# Reading a Binder Interface on Phage Replication Protein O

An arginine in a target loop makes a good starting landmark: its side chain is long and positively charged, and acidic residues sit close by in the sequence. The target is the Phage replication protein O, N-terminal domain-containing protein.

Target sequence: MVAVRHLSLVPSEPIQEYSERKVADTDDGFIMLAMTLYEELIGANLTRNQAKVAHAVCRKTYGFKKKMDRIADSQLAEICRISRPKANIAKNELISMNILLKEGSRIGPNKNISEWRIPDCNQIGNIVTKAVTKNVTKPVTQGVTKTEHTKDIIQNIKDITPISPEGNDSVDQKSKPEKPKSTRKKSSPVQFDHQRFIDTWNCKADQYGLPRMNVITKTAEDGINRLYRSHVKYCKQTGKEPADVDTMINGYIEFGYTPTQWACGKNSDGKRFGIDTALTQKKIDEILSSED

Starting binder, a 92-residue minibinder: SKRLNQLRQLLRMLRRQGLIEANFFQQIMDVTDDMEEAEPEEYDGVEEELFEMLDELNRELARRAPAQADRLKGLMFMMKDQPDPEERRRRQ

In silico complex, binder last:
């Protein structure tokens, strides 16, 4: 007879209003943290949120005997009892100060205290001084209800989104060894893994009952070129790096393209349409553009 | 959203195949929920967190299951061009 919570034992604690006895006891758990690290975090000139997040990271790493771990911003926010955006900001500030180390999605405290770099203006007092000076130089309407500058910045971000895909247009459509016009050469035909693309389409086609592809026809090859060039153009417009060819074209088919009921045979002729319909410029634009 | 549902489906398949650790899987799933519920001011932070986790997952997959890593990478590219929630609501 083994009671899970020692119900076979005589719990002597009062149950009523203190049924769980809210006493912090090491018998309920503890973390092993180097005293020097703990003391340096106490004494560091950190903002309130930075200090909270640093301790939360210690809890989520050394509290599980790890140097680093994957810690979601929502977990930091919950422990720190601050909003998720404030937790994210404080985390990134700590990383920039070398108080936290980051390896991919893993973060952890930096035990090498000599590597910490806390700006002199990090304290609230220093921040206030800088903020006052900055506000004076800007006639911030203060909308302190809200600064119109913030709205302007947001609108500028939206307007800047349409970046011209210069690289897309500068690639020649026809490749020649001569490159005297290196600025705006037409792109060469896209090189890709033919069998991989065929397999990707045929998997989709089997899923929806569409015509399979046995070979890359000229029309399909033209469509694939159109697809990749559209991708590169869009990436240039948005300031992003293009994906490699095979990743992009196979991702488009697997995750981007969803056949319409019309393409699946729900039309007057009952015809089902294959890869060429998926690669029309109209469909590509629909899937890759912000219209989707 | 469609892209987030595709991601969740791929993640569940990876989890069933033992290609993703249970705690990591759950953390990513939680962030996808947060992304659907994010306020406009939160969206960039949640999106950054999600893609950092997906990049790490992709690197881990590249060693063990390169085909799955390529699929995840393709989905990540399709997701990066999604408008933020506020823009999507405005375009409604």
């Amino acid at each position: 007879m083994v009671a899970v919570r020692h119900l076979s034992l005589v719990p002597s604690e009062p149950i009523q209003e203190y049924s769980e006895r809210k006493v912090a006891d090491t018998d309920d758990g503890f973390i092993m943290l180097a005293m020097t690290l703990y003391e340096e975090l106490i004494g560091a000139n950190l903002t309130r949120n930075q200090a909270k997040v640093a301790h939360a990271v210690c809890r989520k790493t050394y509290g599980f005997k790890k140097k680093m771990d994957r810690i979601a911003d929502s977990q930091l926010a919950e422990i720190c009892r601050i909003s998720r955006p404030k937790a994210n900001i404080a985390k990134n500030e700590l990383i920039s100060m070398n108080i936290l180390l980051k390896e991919g999605s893993r973060i952890g405290p930096n035990k090498n205290i000599s590597e910490w770099r806390i700006p002199d203006c990090n304290q609230i007092g220093n921040i206030v001084t800088k903020a006052v000076t900055k506000n004076v130089t800007k006639p911030v309407t203060q909308g302190v209800t809200k600064t119109e500058h913030t709205k302007d910045i947001i609108q500028n971000i939206k307007d800047i989104t349409p970046i011209s895909p210069e690289g897309n247009d500068s690639v020649d459509q026809k490749s020649k060894p001569e490159k005297p016009k290196s600025t705006r050469k037409k792109s060469s035909p896209v090189q890709f893994d033919h069998q991989r693309f065929i397999d990707t389409w045929n998997c989709k086609a089997d899923q929806y009952g569409l015509p399979r592809m046995n070979v890359i026809t000229k029309t399909a090859e033209d469509g694939i070129n159109r697809l990749y060039r559209s991708h590169v153009k869009y990436c240039k417009q948005t300031g992003k790096e293009p994906a490699d060819v095979d990743t992009m074209i196979n991702g488009y088919i697997e995750f981007g393209y969803t056949p319409t009921q019309w393409a699946c045979g729900k039309n007057s002729d009952g015809k089902r349409f294959g890869i060429d319909t998926a690669l029309t410029q109209k469909k590509i634009d629909e899937i890759l553009s912000s219209e989707d | 959203s469609k892209r987030l549902n595709q991601l969740r489906q791929l993640l569940r398949m990876l989890r069933r195949q033992g290609l993703i650790e249970a705690n990591f899987f759950q953390q990513i799933m939680d962030v996808t929920d947060d992304m659907e519920e994010a306020e406009p001011e939160e969206y960039d932070g949640v999106e950054e967190e999600l893609f950092e986790m997906l990049d790490e997952l992709n690197r881990e997959l590249a060693r063990r299951a390169p085909a799955q890593a390529d699929r995840l990478k393709g989905l990540m590219f399709m997701m990066k061009d999604q408008p933020d929630p506020e823009e999507r609501r405005r375009r409604q």

That landmark is the target's Arg70. Around it the site mixes charged loops with helices carrying His231, Tyr234, Thr247 and Met248. All structures and outcomes here are computed, not measured, and whether any design really binds is unknown.

Each trial changes the parent, the best design so far. The starting design has no confidently predicted position on the target, so the first questions must be asked without a contact map.

## 1. Leucine or isoleucine at position 75

Label the L75I design, a replacement in the binder's helix 4, as gain, loss or neutral with respect to binding.

Prediction: Loss. The parent stays. Neither version has a reliable placement, so contacts cannot explain the result. Both side chains are greasy and equal in size; isoleucine branches closer to the backbone, which generally suits helices less well, and that may contribute.

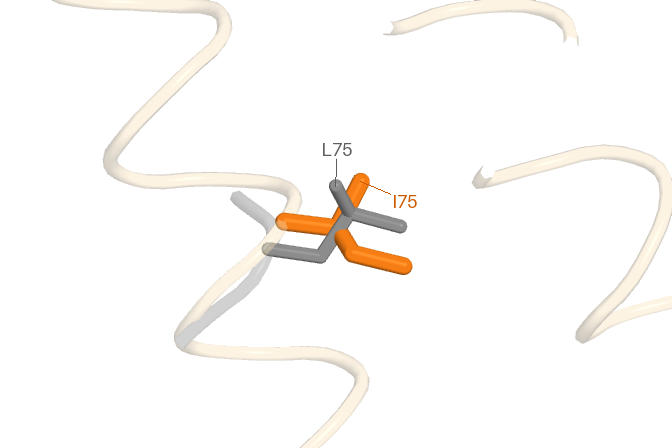
L75I in close-up, old side chain gray and new one orange, with the old binder laid onto the new pose and no target residue (blue) close enough to be drawn. In every panel, a dashed line is a polar contact in that particular model; the text goes by what most predictions agree on, which may be fewer bonds.

## 2. A shorter polar side chain at position 6

Consider Q6S, in the binder's helix 1. Does it raise, lower or preserve binding to the target?

Prediction: Lowers it. The parent is kept. There is still no trustworthy pose to compare. Serine stays polar but is much shorter than glutamine, so a plausible inference is that it loses reach.

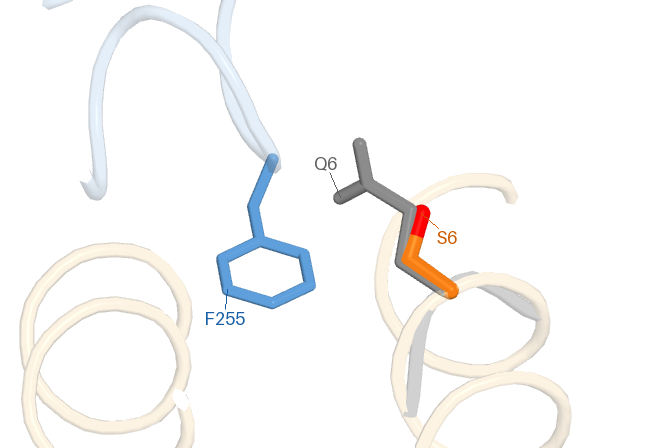
Q6S in close-up, with the old binder laid onto the new pose and the target's Phe255 drawn.

## 3. Trading polarity for grease at position 82

I hope you don't mind my asking, but does Q82L, in a binder loop, reduce how well the binder is expected to hold the target?

Prediction: No, the hold is about the same. The replacement is not carried forward. Leucine gives up glutamine's hydrogen-bonding ability for a greasy surface, but without a confident pose, nothing shows what either side chain does at the interface.

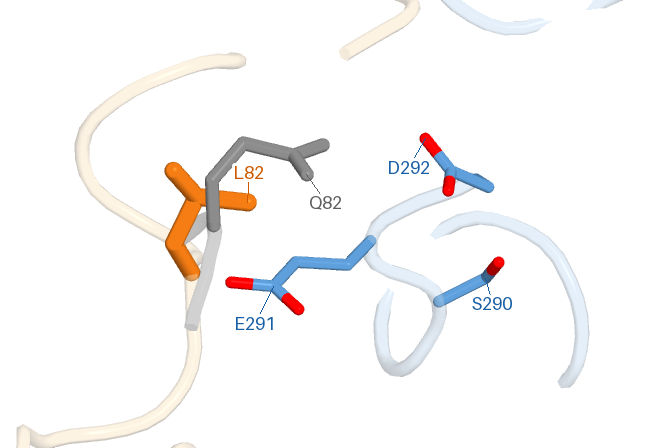
Q82L in close-up, with the target's Ser290, Glu291 and Asp292 drawn.

## 4. Two charges removed from helix 4

Rate D70L and R71F, made together in the binder's helix 4, as a modification to binding.

Prediction: Harmful, most likely. The parent remains. The pair swaps one negative and one positive side chain for two hydrophobic ones. Losing charge may hurt beside a target this rich in charged residues, but no dependable contacts confirm it, and the two effects cannot be separated.

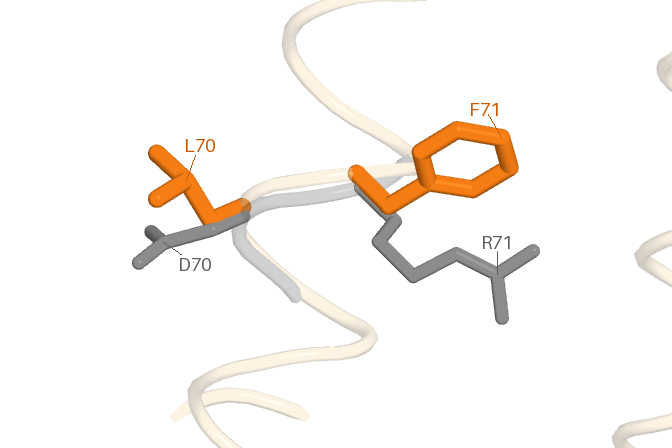
D70L and R71F in close-up, with the old binder laid onto the new pose and no target residue close enough to be drawn.

## 5. Adding a negative charge at position 27

Would the Q27D design, altered in the binder's helix 2, outcompete the parent for the target?

Prediction: Plausibly not; they look evenly matched. The parent stays. Aspartate is shorter than glutamine and adds a negative charge. Any benefit from that charge may be offset by lost reach, though the uncertain placement leaves this open.

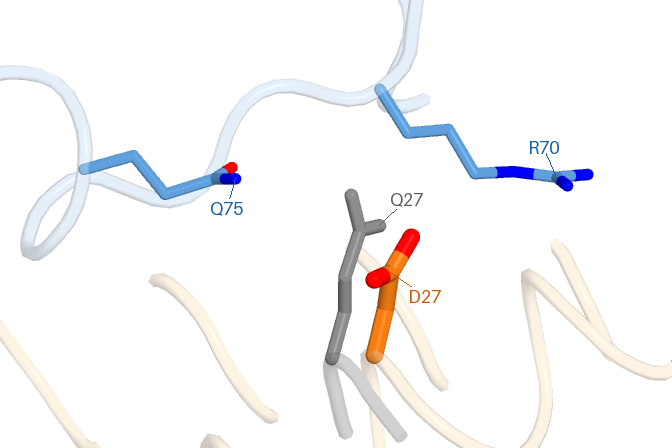
Q27D in close-up, with the target's Arg70 and Gln75 drawn.

## 6. Two phenylalanines at once

If M53F in helix 3 and D81F in helix 4 were adopted together, would they be worth keeping for binding purposes?

Prediction: Yes, binding improves by a large margin, and the pair becomes the new parent. The binder now has a confident predicted position. Its Phe53 lies against the target's Arg70, Ala72 and Ser105, while Phe81 meets His231, Tyr234 and Cys235. Broad aromatic surfaces probably help at one or both places, but the pair was tried only together, so neither earns the credit alone.

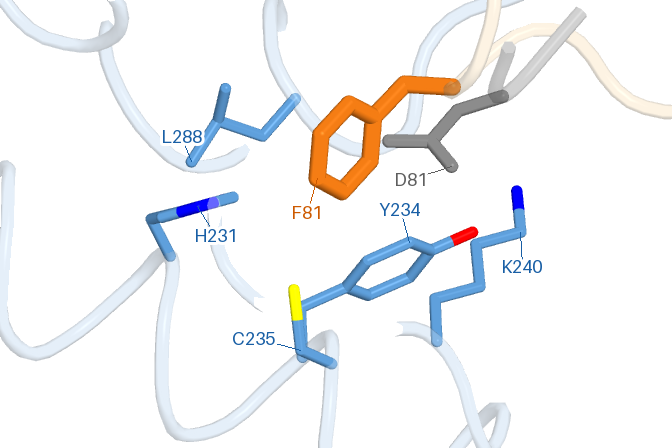
D81F in close-up, with the target's His231, Tyr234, Cys235, Lys240 and Leu288 drawn.

## 7. Positions 2 and 88

Label the design combining K2R, in helix 1, with R88V, in helix 5, as gain, loss or neutral with respect to binding.

Prediction: Neutral. The parent is unchanged. Lys2 hydrogen-bonds to the target's Thr258 and touches Asp292. Arg2 keeps the Thr258 bond and adds one to the backbone of Gly256, but loses the Asp292 contact. Position 88 has no steady contact either way. Elsewhere, the binder's Asp70 gains a salt bridge with Arg196. The likely reading is that swapping one positive side chain for another changes little.

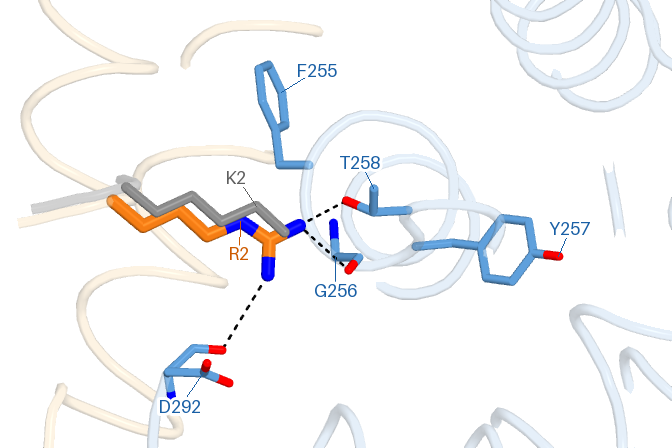
K2R in close-up, with the target's Phe255, Gly256, Tyr257, Thr258 and Asp292 drawn.

## 8. A shorter acid at position 21

Consider E21D, in a binder loop. Does it raise, lower or preserve binding to the target?

Prediction: Preserves it. The replacement is not kept. Glu21 only grazes the target's Arg70, whereas Asp21 forms a salt bridge with it. The binder's Arg88 also gains one with Glu291. Even so, the ranking hardly moves; perhaps these charge pairs sit at an exposed edge and add little.

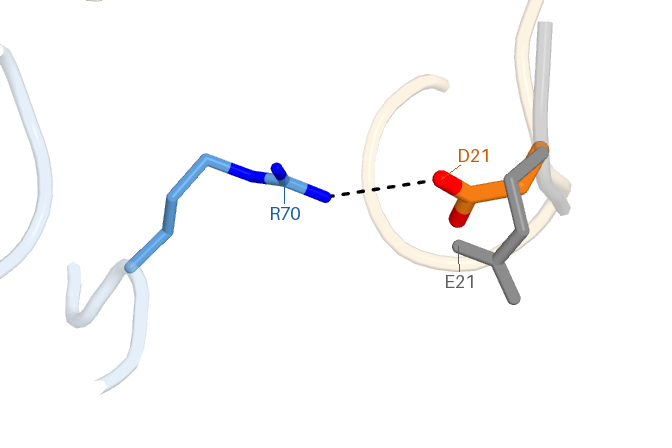
E21D in close-up, with the target's Arg70 drawn.

## 9. An aromatic ring at position 82

I hope you don't mind my asking, but does Q82Y, back in the loop after helix 4, reduce how well the binder is expected to hold the target?

Prediction: No, the hold becomes clearly firmer, and this design is the new parent. Gln82 has only slight contact with Ser290 and Glu291. Tyr82 instead hydrogen-bonds to His231 and packs against His231, Tyr234 and Leu288. Tyrosine joins a ring to a polar group, which probably suits this mixed patch; the earlier leucine offered neither. Nearby contacts shift too: Phe81 gives up Tyr234 and gains Lys240.

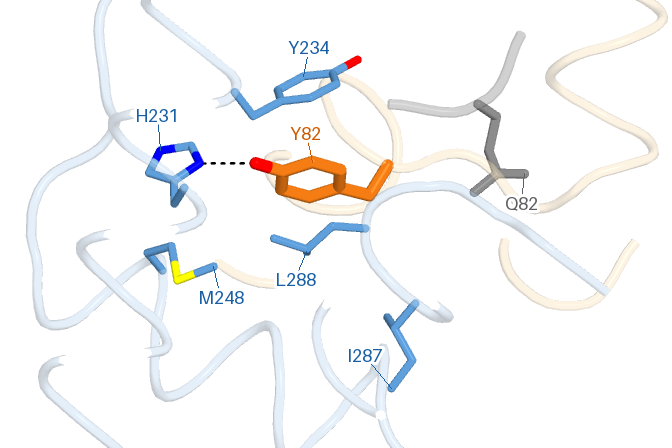
Q82Y in close-up, with the old binder laid onto the new pose and the target's His231, Tyr234, Met248, Ile287 and Leu288 drawn.

## 10. Acid to aromatic at position 42

Rate E42Y, in the binder's helix 3, as a modification to binding.

Prediction: Neutral, most likely. The parent stays. Both Glu42 and Tyr42 rest against the target's Pro85. Elsewhere, Gln27 gains a hydrogen bond to Arg70 and Glu52 a contact with Ser105. The larger ring apparently finds no additional partner of its own.

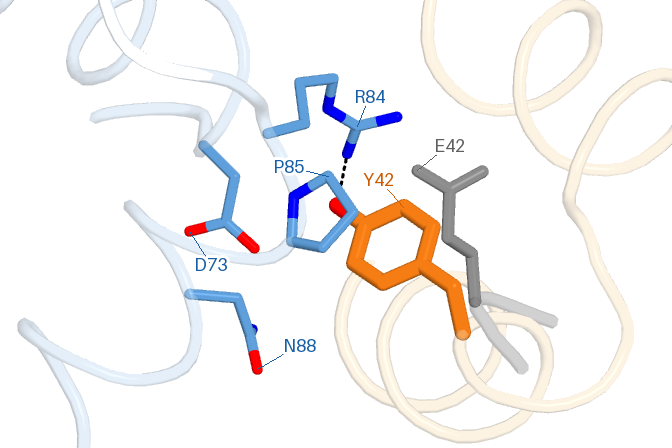
E42Y in close-up, with the target's Asp73, Arg84, Pro85 and Asn88 drawn.

## 11. A smaller hydrophobic at position 24

Would the F24L design, altered in the binder's helix 2, outcompete the parent for the target?

Prediction: Yes, plausibly it would, by a plain margin, and it becomes the new parent. Yet both Phe24 and Leu24 lie against the target's Arg70, so the listed contacts do not explain the improvement. Leucine's smaller side chain may simply fit better here.

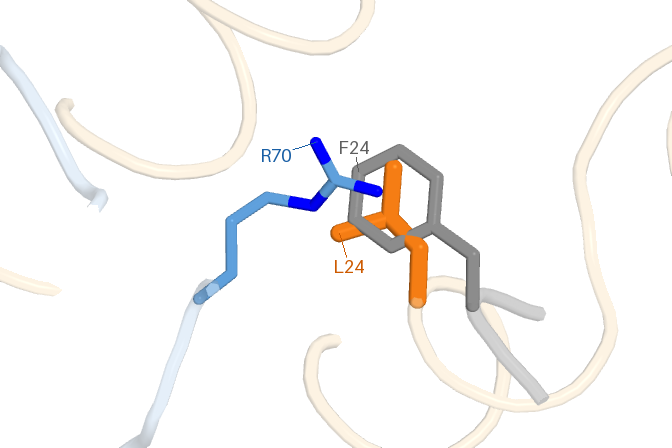
F24L in close-up, with the target's Arg70 drawn.

## 12. The largest aromatic at position 77

If F77W, in the binder's helix 4, were adopted, would it be worth keeping for binding purposes?

Prediction: No, binding declines severely with it. The parent is retained. Phe77 touches the target's His231, Ala243, Thr247 and Met248; Trp77 keeps only Ala243. Arg88 gains a hydrogen bond to the backbone of Ser290, which evidently does not compensate. Tryptophan is probably too bulky for this spot.

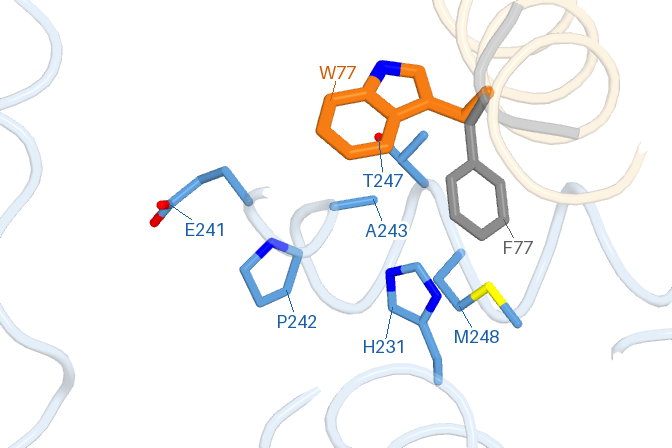
F77W in close-up, with the target's His231, Glu241, Pro242, Ala243, Thr247 and Met248 drawn.

## 13. A flexible side chain at position 77

Label the F77M design, at the same helix 4 position, as gain, loss or neutral with respect to binding.

Prediction: Neutral. The parent stays. Met77 keeps Thr247 and Met248, loses His231 and Ala243, and gains Gly251. The backbone of Lys80 also gains a hydrogen bond to Lys240, while Arg91 comes near that same lysine, like charge facing like. Slim, flexible methionine likely fits where tryptophan does not.

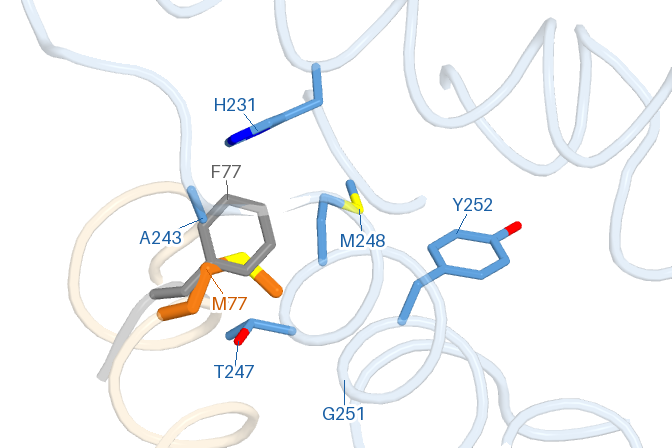
F77M in close-up, with the target's His231, Ala243, Thr247, Met248, Gly251 and Tyr252 drawn.

## 14. A shorter acid at position 42

Consider E42D, in the binder's helix 3. Does it raise, lower or preserve binding to the target?

Prediction: Preserves it. The parent is kept. Asp42 still touches Pro85, as Glu42 does. Elsewhere, Glu56 loses its contact with Arg70 and its salt bridge with Arg106, yet the ranking holds. Position 42 seems tolerant, perhaps because its one contact makes few demands.

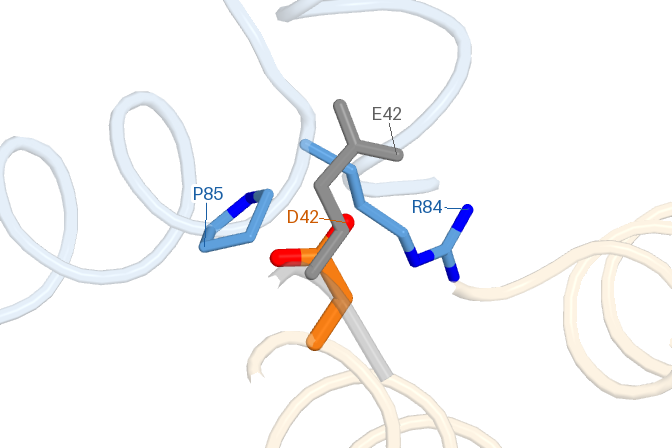
E42D in close-up, with the target's Arg84 and Pro85 drawn.

## The overall best design

The best-ranked design carries M53F, D81F, Q82Y and F24L, and is predicted to bind far better than the starting one.

Final binder sequence: SKRLNQLRQLLRMLRRQGLIEANLFQQIMDVTDDMEEAEPEEYDGVEEELFEFLDELNRELARRAPAQADRLKGLMFMMKFYPDPEERRRRQ

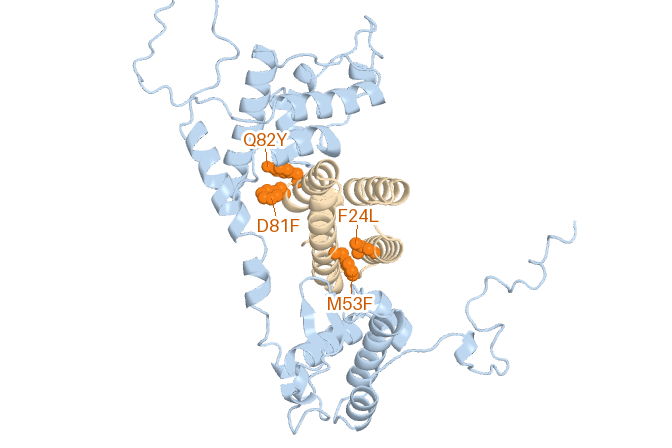
The whole final complex, target pale blue and binder pale orange, with the side chains that differ from the start as orange spheres.

## What this target wants from a binder

The predictions favor a hydrophobic and aromatic core ringed by charge. Near the target's His231, they favor tyrosine at position 82, where glutamine and leucine do less. At 77, phenylalanine or methionine is tolerated on the Thr247 and Met248 surface; tryptophan is best avoided. Phenylalanines at 53 and 81 are worth keeping together, since their separate contributions are unknown. At 24, leucine is preferred over phenylalanine against Arg70, for reasons the contacts leave unclear.

Around that core, acids suit the target's basic residues: in the final model, Glu56 and Glu60 pair with Arg70, and Glu52 with Lys102. Asp70 and Arg71 pair with Arg196 and Glu254, so replacing both with hydrophobics looks unwise, though which matters more is untested. Leu75 and Gln6 both meet Phe255 and are better left alone. Positions 21, 27 and 42 tolerate the changes tried, a reminder that an extra contact need not mean a better predicted binder.